Biochemist: The target is a GAF domain-containing protein from Pseudorhodobacter.

Target sequence: MNVYDDLCDAAKSAGIKLFTVTLHDPGHAQVRRAYSSDPVAYPVSGTKPLSDDAWSQQVIGRGEAFVANHDSGFKDLFPDHAQIVALGCRSCANLPILRKGEVVGTLNLLAEAGHFTPARLAGYQAMLAAHHDALLAEIAARPLG

Starting minibinder: EEFSESESRRLYFLAQFLLQMIINGADEEELIRLFSNMSPEEVKKVIKDLFELIKELKEKEEE

Predicted structure:
């Protein structure tokens, strides 16, 4: 089991319905889904261009987490919002993974409406922090490309 | 009574999650919801790990 499997198992136990990991190469406008808890609906992907939108400026550019506790908060940001809702997900948190101040990936957590209370968000951030070295090691072993 | 390495890692991470929820003001319903899908053996392990995490925090504060 690698670090993505460990985080996925823990996140699901905490109430997450969909868990994915996206990688971003600093200095490059590219992203790749490296892990998915639902590979039929959200398969692991090859490298794609990073969109230059408000979400990517916030999460990738500034390293600031995105949180929406209802689908109205991500409907206009996520082209796949209808598929997200069809999976029973109405809330989202995108937690950036930083290396030396630069975003190298995100943990993407989706759940029922209202899931991301302040207490739960602190819990997910602690899980990320506790796995930070293992995440960086996994990213380095399986980079973009 | 014994958990696999991967199950033990998952339960330890849930103990860390639980600790942070408590510190950050989780109410009873949020805490109960976390345990709702766990077996009694899993709950025991998570609570045991939580006590160890609390002990480690207290030792660091005394340094």
């Amino acid at each position: 089991m690698n670090v993505y499997d460990d985080l996925c198992d823990a996140a699901k136990s905490a109430g997450i319905k969909l868990f994915t990991v996206t990688l971003h190469d600093p200095g490059h406008a590219q992203v790749r889904r490296a892990y998915s808890s639902d590979p039929v609906a959200y398969p692991v992907s090859g490298t794609k261009p990073l969109s230059d939108d408000a979400w990517s400026q916030q999460v990738i550019g500034r390293g600031e987490a995105f949180v929406a506790n209802h689908d109205s908060g991500f409907k206009d940001l996520f082209p796949d919002h209808a598929q997200i809702v069809a999976l029973g997900c109405r809330s989202c948190a995108n937690l950036p993974i930083l290396r030396k101040g630069e975003v190298v990936g995100t943990l993407n957590l989706l759940a029922e409406a209202g899931h991301f209370t302040p207490a739960r968000l602190a819990g997910y951030q602690a899980m990320l922090a506790a796995h930070h070295d293992a995440l960086l090691a996994e990213i380095a072993a399986r980079p973009l490309g | 009574e014994e958990f696999s390495e991967s199950e033990s890692r998952r339960l330890y991470f849930l103990a860390q999650f639980l600790l942070q929820m408590i510190i950050n003001g989780a109410d009873e319903e949020e805490l109960i919801r976390l345990f709702s899908n766990m077996s009694p053996e899993e709950v025991k392990k998570v609570i045991k790990d939580l006590f160890e995490l609390i002990k480690e925090l207290k030792e660091k504060e005394e340094e």

Structural biologist: All the structures and binding changes here are computational predictions, not experimental observations.

Biochemist: What does Asn24→Arg do in the binder?

Structural biologist: Asn24, in the binder's first helix, rests against the target's Ala119 and Ala122. The swap is predicted to weaken binding greatly, and no reliable pose emerges. A long, charged side chain probably fits poorly against these small nonpolar residues.

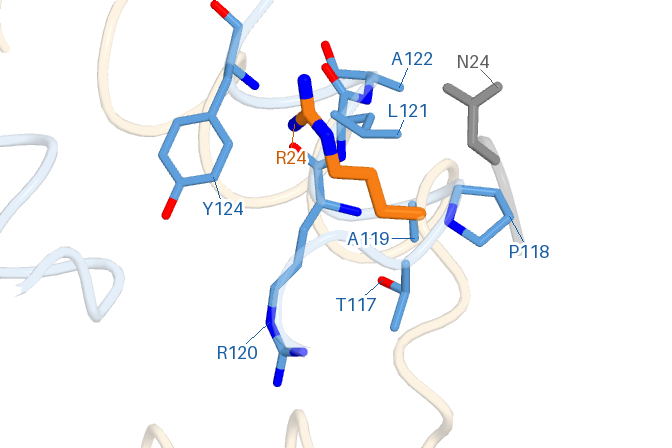
Asn24→Arg overlaid on the parent's pose near target Ala119, Arg120 and Ala122, with the old side chain gray, the new one orange and target residues blue. Here and below, any dashes link polar atoms that lie close in one sampled model; some don't hold up in repeat predictions, and the text doesn't count them.

Biochemist: And Ser6→Gly + Asn24→Tyr?

Structural biologist: Ser6, early in the same helix, only grazes target Met1, while Asn24 lies on the two alanines. The modelled interface deteriorates. Both replacements keep those contacts, and there is some new packing elsewhere, but binder Arg9 stops packing against target Asp6. Glycine may loosen the helix, or tyrosine may be too bulky; the pair doesn't separate them.

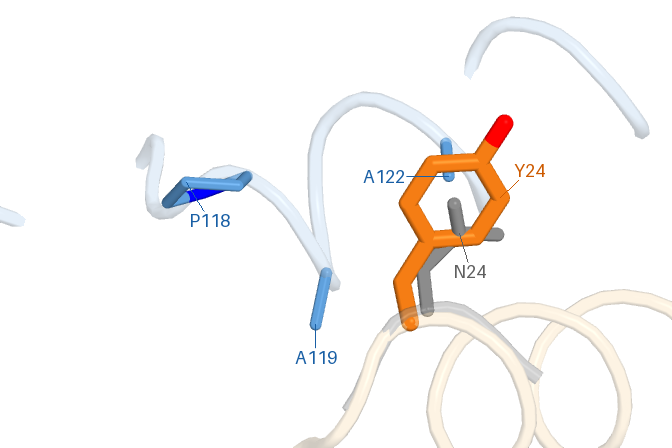
Asn24→Tyr beside target Pro118, Ala119 and Ala122.

Biochemist: What about Arg10→Ser?

Structural biologist: Binder Arg10 lies against target Asp9 and hydrogen-bonds to target Ser13. Computed binding goes down sharply, leaving the placement uncertain. Serine presumably lacks the reach and positive charge that suit this acidic stretch.

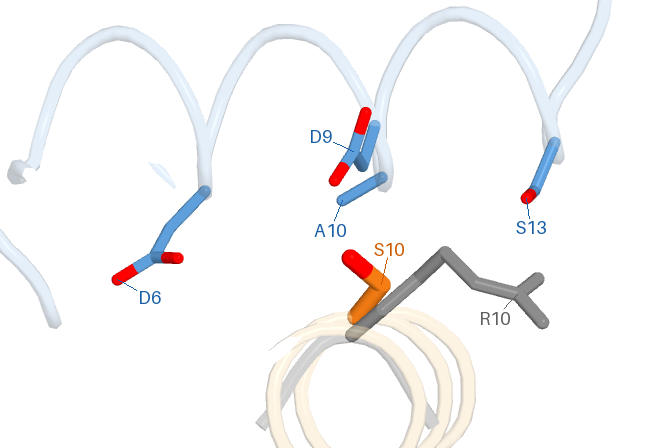
Arg10→Ser with target Asp6, Asp9, Ala10 and Ser13.

Biochemist: How does Phe17→Thr fare?

Structural biologist: The binder's Phe17 spans two target helices, touching Ala14 on one and Arg120, Gly123, Tyr124 and Met127 on the other. Predicted affinity is much lower, with no dependable pose. Threonine is probably too small and polar for this largely hydrophobic patch.

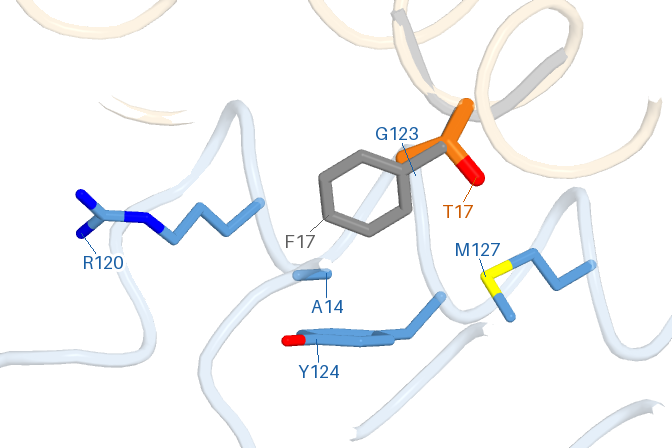
Phe17→Thr overlaid on the parent's pose among target Ala14, Gly123, Tyr124 and Met127.

Biochemist: And Phe13→Ala?

Structural biologist: That binder ring sits against target Asp6, Ala10 and His131. The modelled interface improves, so this variant becomes the parent sequence. Alanine only brushes target Ala10, Met127 and His131. My inference is that the ring crowds the surface, whereas a small, helix-favoring residue lets the binder settle.

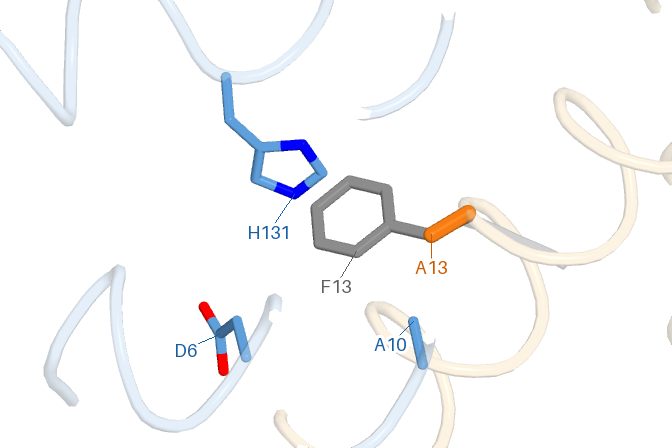
Phe13→Ala near target Asp6, Ala10 and His131.

Biochemist: With Ala13 in the binder, what comes of Gln16→Ser + Leu34→Asp?

Structural biologist: Gln16 hardly reaches target Ala130, and Leu34, in the binder's second helix, covers target Ala14. The pair is predicted to be strongly deleterious, and the complex has no trustworthy arrangement. Putting a charge at a nonpolar contact is a plausible cause, though neither swap is isolated.

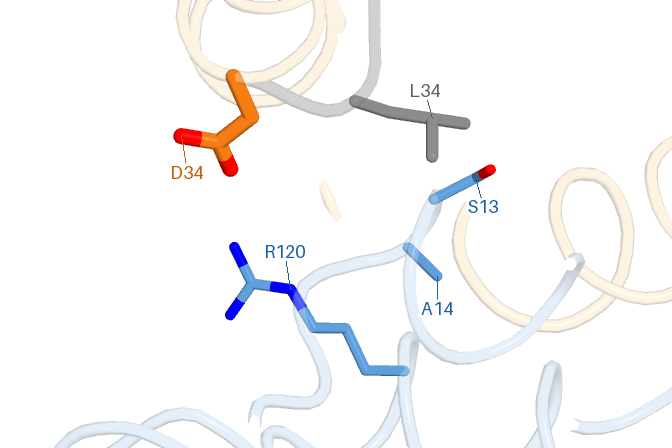
Leu34→Asp overlaid on the parent's pose near target Ser13, Ala14 and Arg120.

Biochemist: What happens with Arg9→Gln?

Structural biologist: In the starting design, binder Arg9 packs against target Asp6 and forms a salt bridge with it. Computed binding goes down steeply, and no convincing pose remains. Glutamine can hydrogen-bond but is neutral, which suggests that the charge pairing matters.

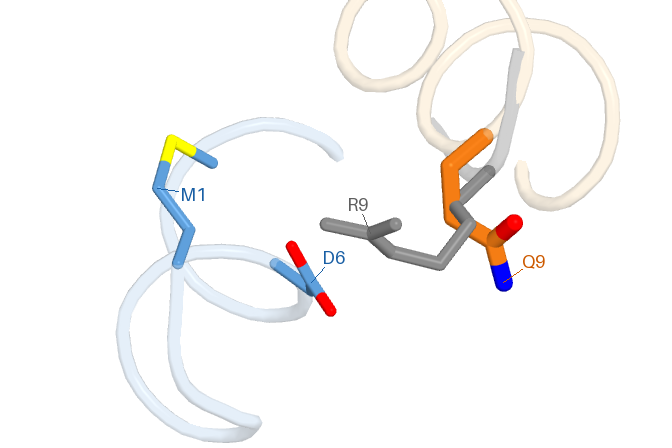
Arg9→Gln with target Met1 and Asp6.

Biochemist: And Gln16→Ser + Phe17→Ile?

Structural biologist: Gln16 has that marginal contact with target Ala130, and Phe17 occupies the patch around target Gly123, Tyr124 and Met127. Predicted affinity is higher, and both swaps join the parent sequence. Ile17 keeps those contacts but gives up target Ala14 and Arg120, while Ser16 meets target Ala126.

Elsewhere, binder Ser6 gains a hydrogen bond to target Asp6, and binder Arg9 reaches target Val3 and His131. Binder Arg10 loses its bond to target Ser13, and some packing on target Ala119 and Ala122 disappears. Isoleucine may supply the hydrophobic bulk that threonine lacks, but the credit belongs to the pair.

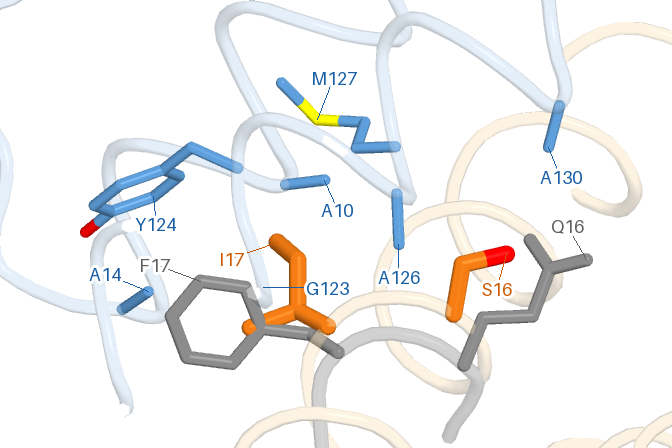
Gln16→Ser + Phe17→Ile facing target Gly123, Tyr124, Ala126 and Met127.

Biochemist: From there, what does Ser6→Lys do?

Structural biologist: Binder Ser6 now hydrogen-bonds to target Asp6. The modelled interface deteriorates markedly. Lysine makes a salt bridge with target Asp9 instead, and binder Arg10 regains target Ser13, but binder Arg9 shifts from target Val3 and His131 to Met1. The new charge pair apparently doesn't repay the lost bond and disturbed packing.

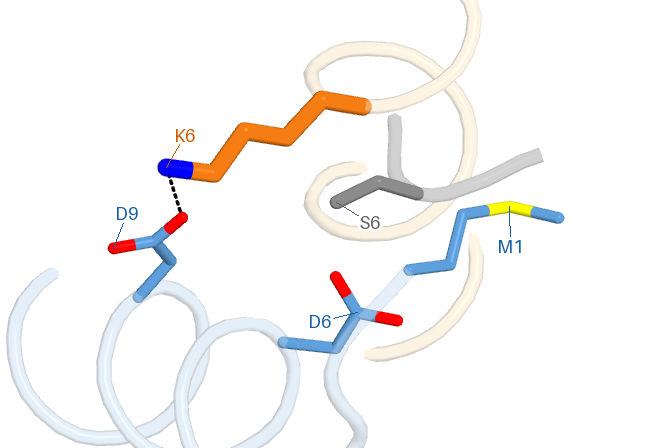
Ser6→Lys with target Met1, Asp6 and Asp9.

Biochemist: How about Met38→Val?

Structural biologist: Met38 sits in a binder loop and has no consistent contact with the target. The swap is predicted to be highly deleterious, with no well-defined pose. The contacts don't explain this; methionine may support the binder's own fold.

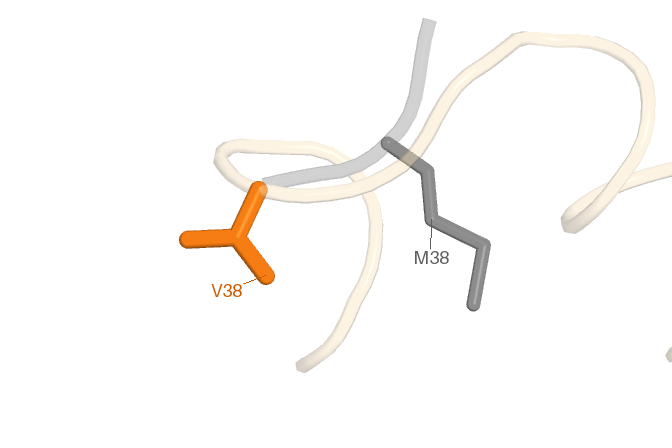
Met38→Val overlaid on the parent's pose, with no target residue near enough to draw.

Biochemist: And Leu14→Ile?

Structural biologist: Leu14, in the binder's first helix, lies on target Ala10 and Ser13. The swap is predicted to strengthen binding and is carried forward. Isoleucine touches the same residues, so the contacts offer no clear reason. Branching nearer the backbone may simply fit this shallow surface better.

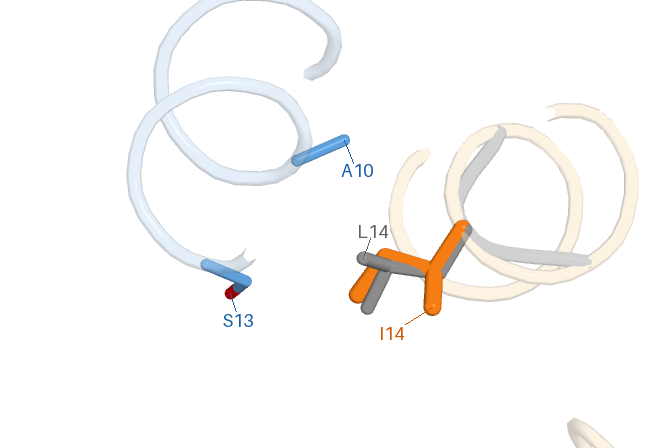
Leu14→Ile against target Ala10 and Ser13.

Biochemist: On that parent sequence, what about Ser6→Asp?

Structural biologist: The binder's serine still bonds to the target's Asp6. Predicted affinity is far lower. The new aspartate finds no stable partner, and binder Arg10 loses its packing on target Asp6. Repulsion between the carboxylates is the likely reason.

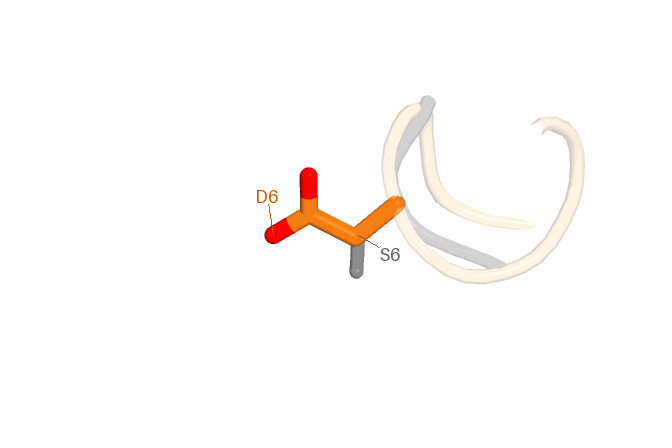
Ser6→Asp with the parent binder overlaid on the variant's pose and no target residue near enough to draw.

Biochemist: What comes of Ser6→Lys + Asn24→Ala?

Structural biologist: Ser6 holds target Asp6, and Asn24, farther along the helix, now rests on target Ala119. Computed binding goes down a long way. Lysine pairs with target Asp9 and touches Met1, while alanine keeps the Ala119 contact. Despite new hydrogen bonds elsewhere, binder Arg9 again leaves target Val3 and His131. That echoes the lysine-only variant, although alanine may contribute too.

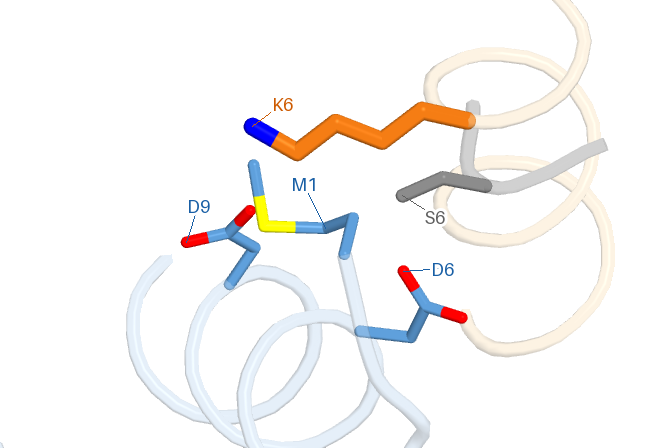
Ser6→Lys near target Met1, Asp6 and Asp9.

Biochemist: And Ser6→Lys + Leu34→Asp?

Structural biologist: These replace the serine bonded to target Asp6 and the leucine covering target Ala14. Together they are predicted to weaken binding severely, and the binder has no reliable position. Each probably disrupts a useful contact, but lysine alone is costly on an earlier parent, so aspartate's share is unclear.

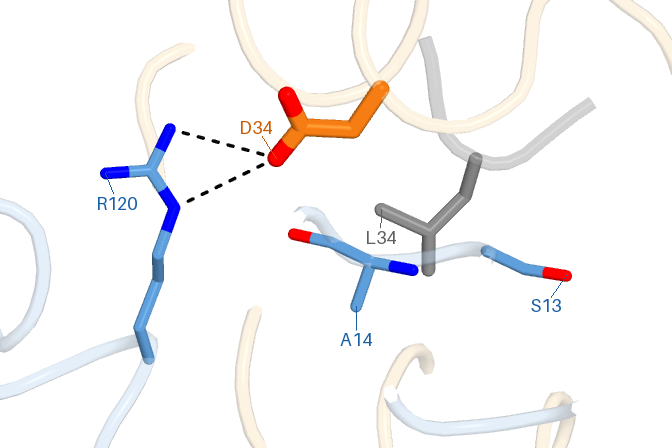
Leu34→Asp near target Ser13, Ala14 and Arg120.

Biochemist: What does Asn24→Ala do by itself?

Structural biologist: Asn24's partner is target Ala119. The modelled interface deteriorates substantially. Alanine retains that contact, and binder Tyr12 even gains one with target Ala130, so the contacts don't account for it. Taken with the arginine and tyrosine variants, this hints that asparagine's modest size and neutral polarity suit the spot.

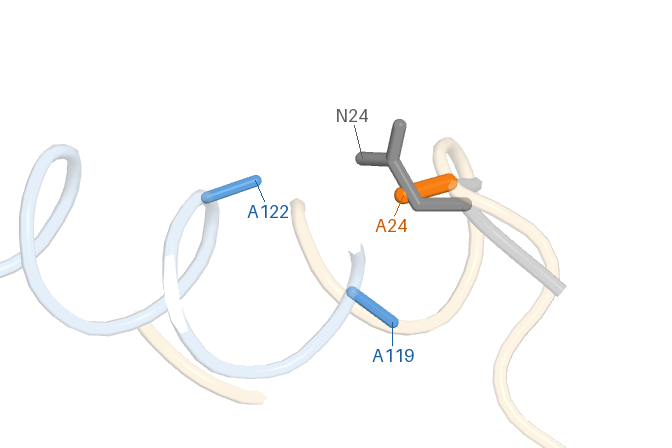
Asn24→Ala beside target Ala119 and Ala122.

Biochemist: How does Arg10→Leu fare?

Structural biologist: Binder Arg10 now stretches across target Asp6, Asp9 and Ala10. Predicted affinity is much lower, and the pose is unresolved. Leucine offers hydrophobic surface but, like serine, has no positive charge, which is probably what the neighboring aspartates favor.

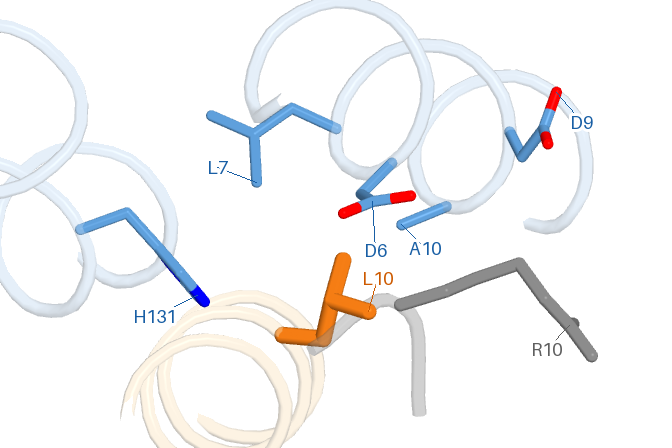
Arg10→Leu overlaid on the parent's pose near target Asp6, Asp9 and Ala10.

Biochemist: And Arg10→Leu + Leu34→Asp?

Structural biologist: Arg10 lies along that acidic stretch, and Leu34 sits on target Ala14. The combination is predicted to be very deleterious, again without a credible pose. Losing the arginine could be enough to explain it, so this says little about the aspartate.

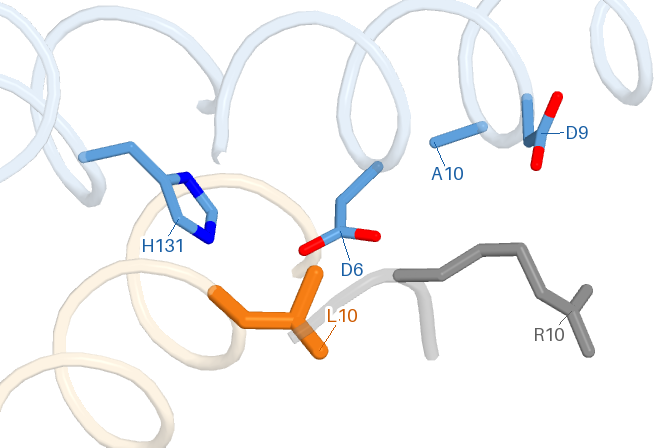
Arg10→Leu overlaid on the parent's pose with target Asp6, Asp9, Ala10 and His131.

Biochemist: What about Gln20→Gly + Met38→Val?

Structural biologist: Binder Gln20 covers target Ala122 and Ala126, while Met38 has no lasting partner on the target. Computed binding goes down heavily. Glycine merely skims the target helix, and valine touches target Ser13. Binder Tyr12 and Ser16 gain packing, but binder Ser6 loses target Asp6, and binder Arg9 loses target Val3 and His131. Glycine may cost both packing and helix stability, though valine is also unfavorable alone.

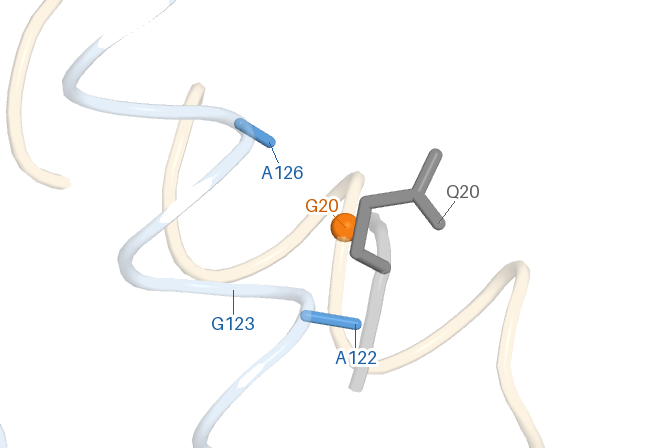
Gln20→Gly facing target Ala122, Gly123 and Ala126.

Biochemist: And Ser6→Lys alone, with Ile14 in the binder?

Structural biologist: Serine supplies the hydrogen bond to target Asp6 here too. The swap is predicted to weaken binding drastically, this time with no dependable pose. The site seems to prefer a short hydrogen-bond donor to a long cation, despite the nearby acids.

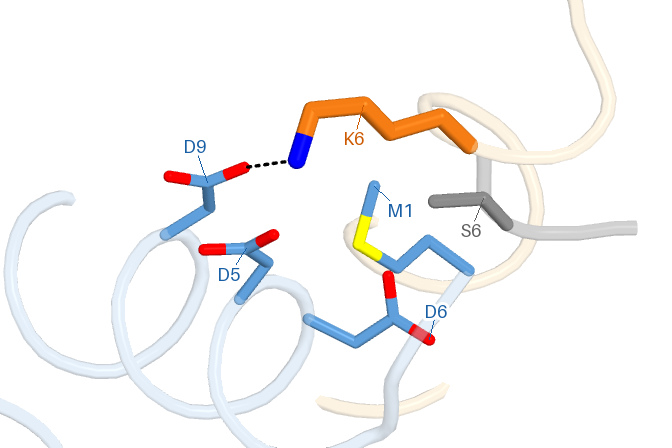
Ser6→Lys with target Met1, Asp5, Asp6 and Asp9.

Biochemist: Which design comes out best overall?

Structural biologist: The one carrying Phe13→Ala + Leu14→Ile + Gln16→Ser + Phe17→Ile. Its predicted affinity is far higher than the starting design's, and its interface is modelled with confidence.

Final sequence: EEFSESESRRLYAIASILLQMIINGADEEELIRLFSNMSPEEVKKVIKDLFELIKELKEKEEE

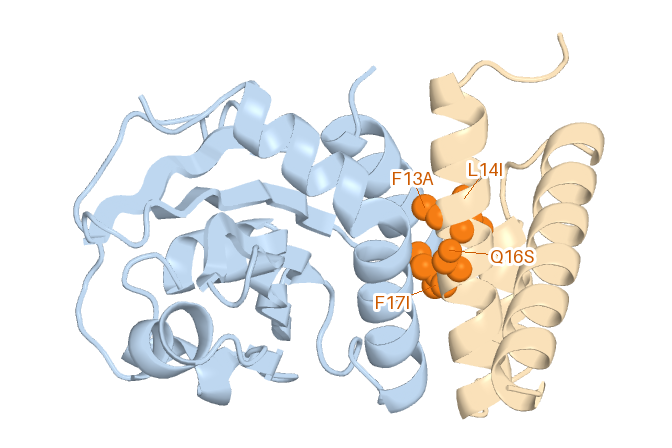
The final complex, with the target pale blue, the binder pale orange and side chains that differ from the start as orange spheres.

Biochemist: So what does this target want from a binder?

Structural biologist: The predictions favor a helix that is polar and positively charged near its start and compactly hydrophobic in the middle. Binder Ser6 hydrogen-bonds to target Asp6. Binder Arg9 forms a salt bridge with that same aspartate and packs against target Val3 and His131, while binder Arg10 lies over target Asp6, Asp9 and Ala10.

In the middle, they favor a small residue at binder position 13, against target Met127, and isoleucine at 14, against target Ala10 and Ser13. Isoleucine at 17 suits target Gly123, Tyr124 and Met127, with the caveat that it arrives together with binder Ser16.

Farther along, the favored design keeps Gln20 on target Ala122 and Ala126, Met21 on target Arg120, and Asn24 on target Ala119. Its second helix adds Leu34 on target Ala14 and a salt bridge from Glu30 to target Arg120, although binder Arg33 puts a like charge close by.

The predictions argue against removing the arginine at binder position 9 or 10, and against either charge at 6, phenylalanine at 13, threonine at 17, arginine or alanine at 24, and valine at 38. Glycine at 6 or 20, tyrosine at 24 and aspartate at 34 also look unfavorable, but appear only in combinations.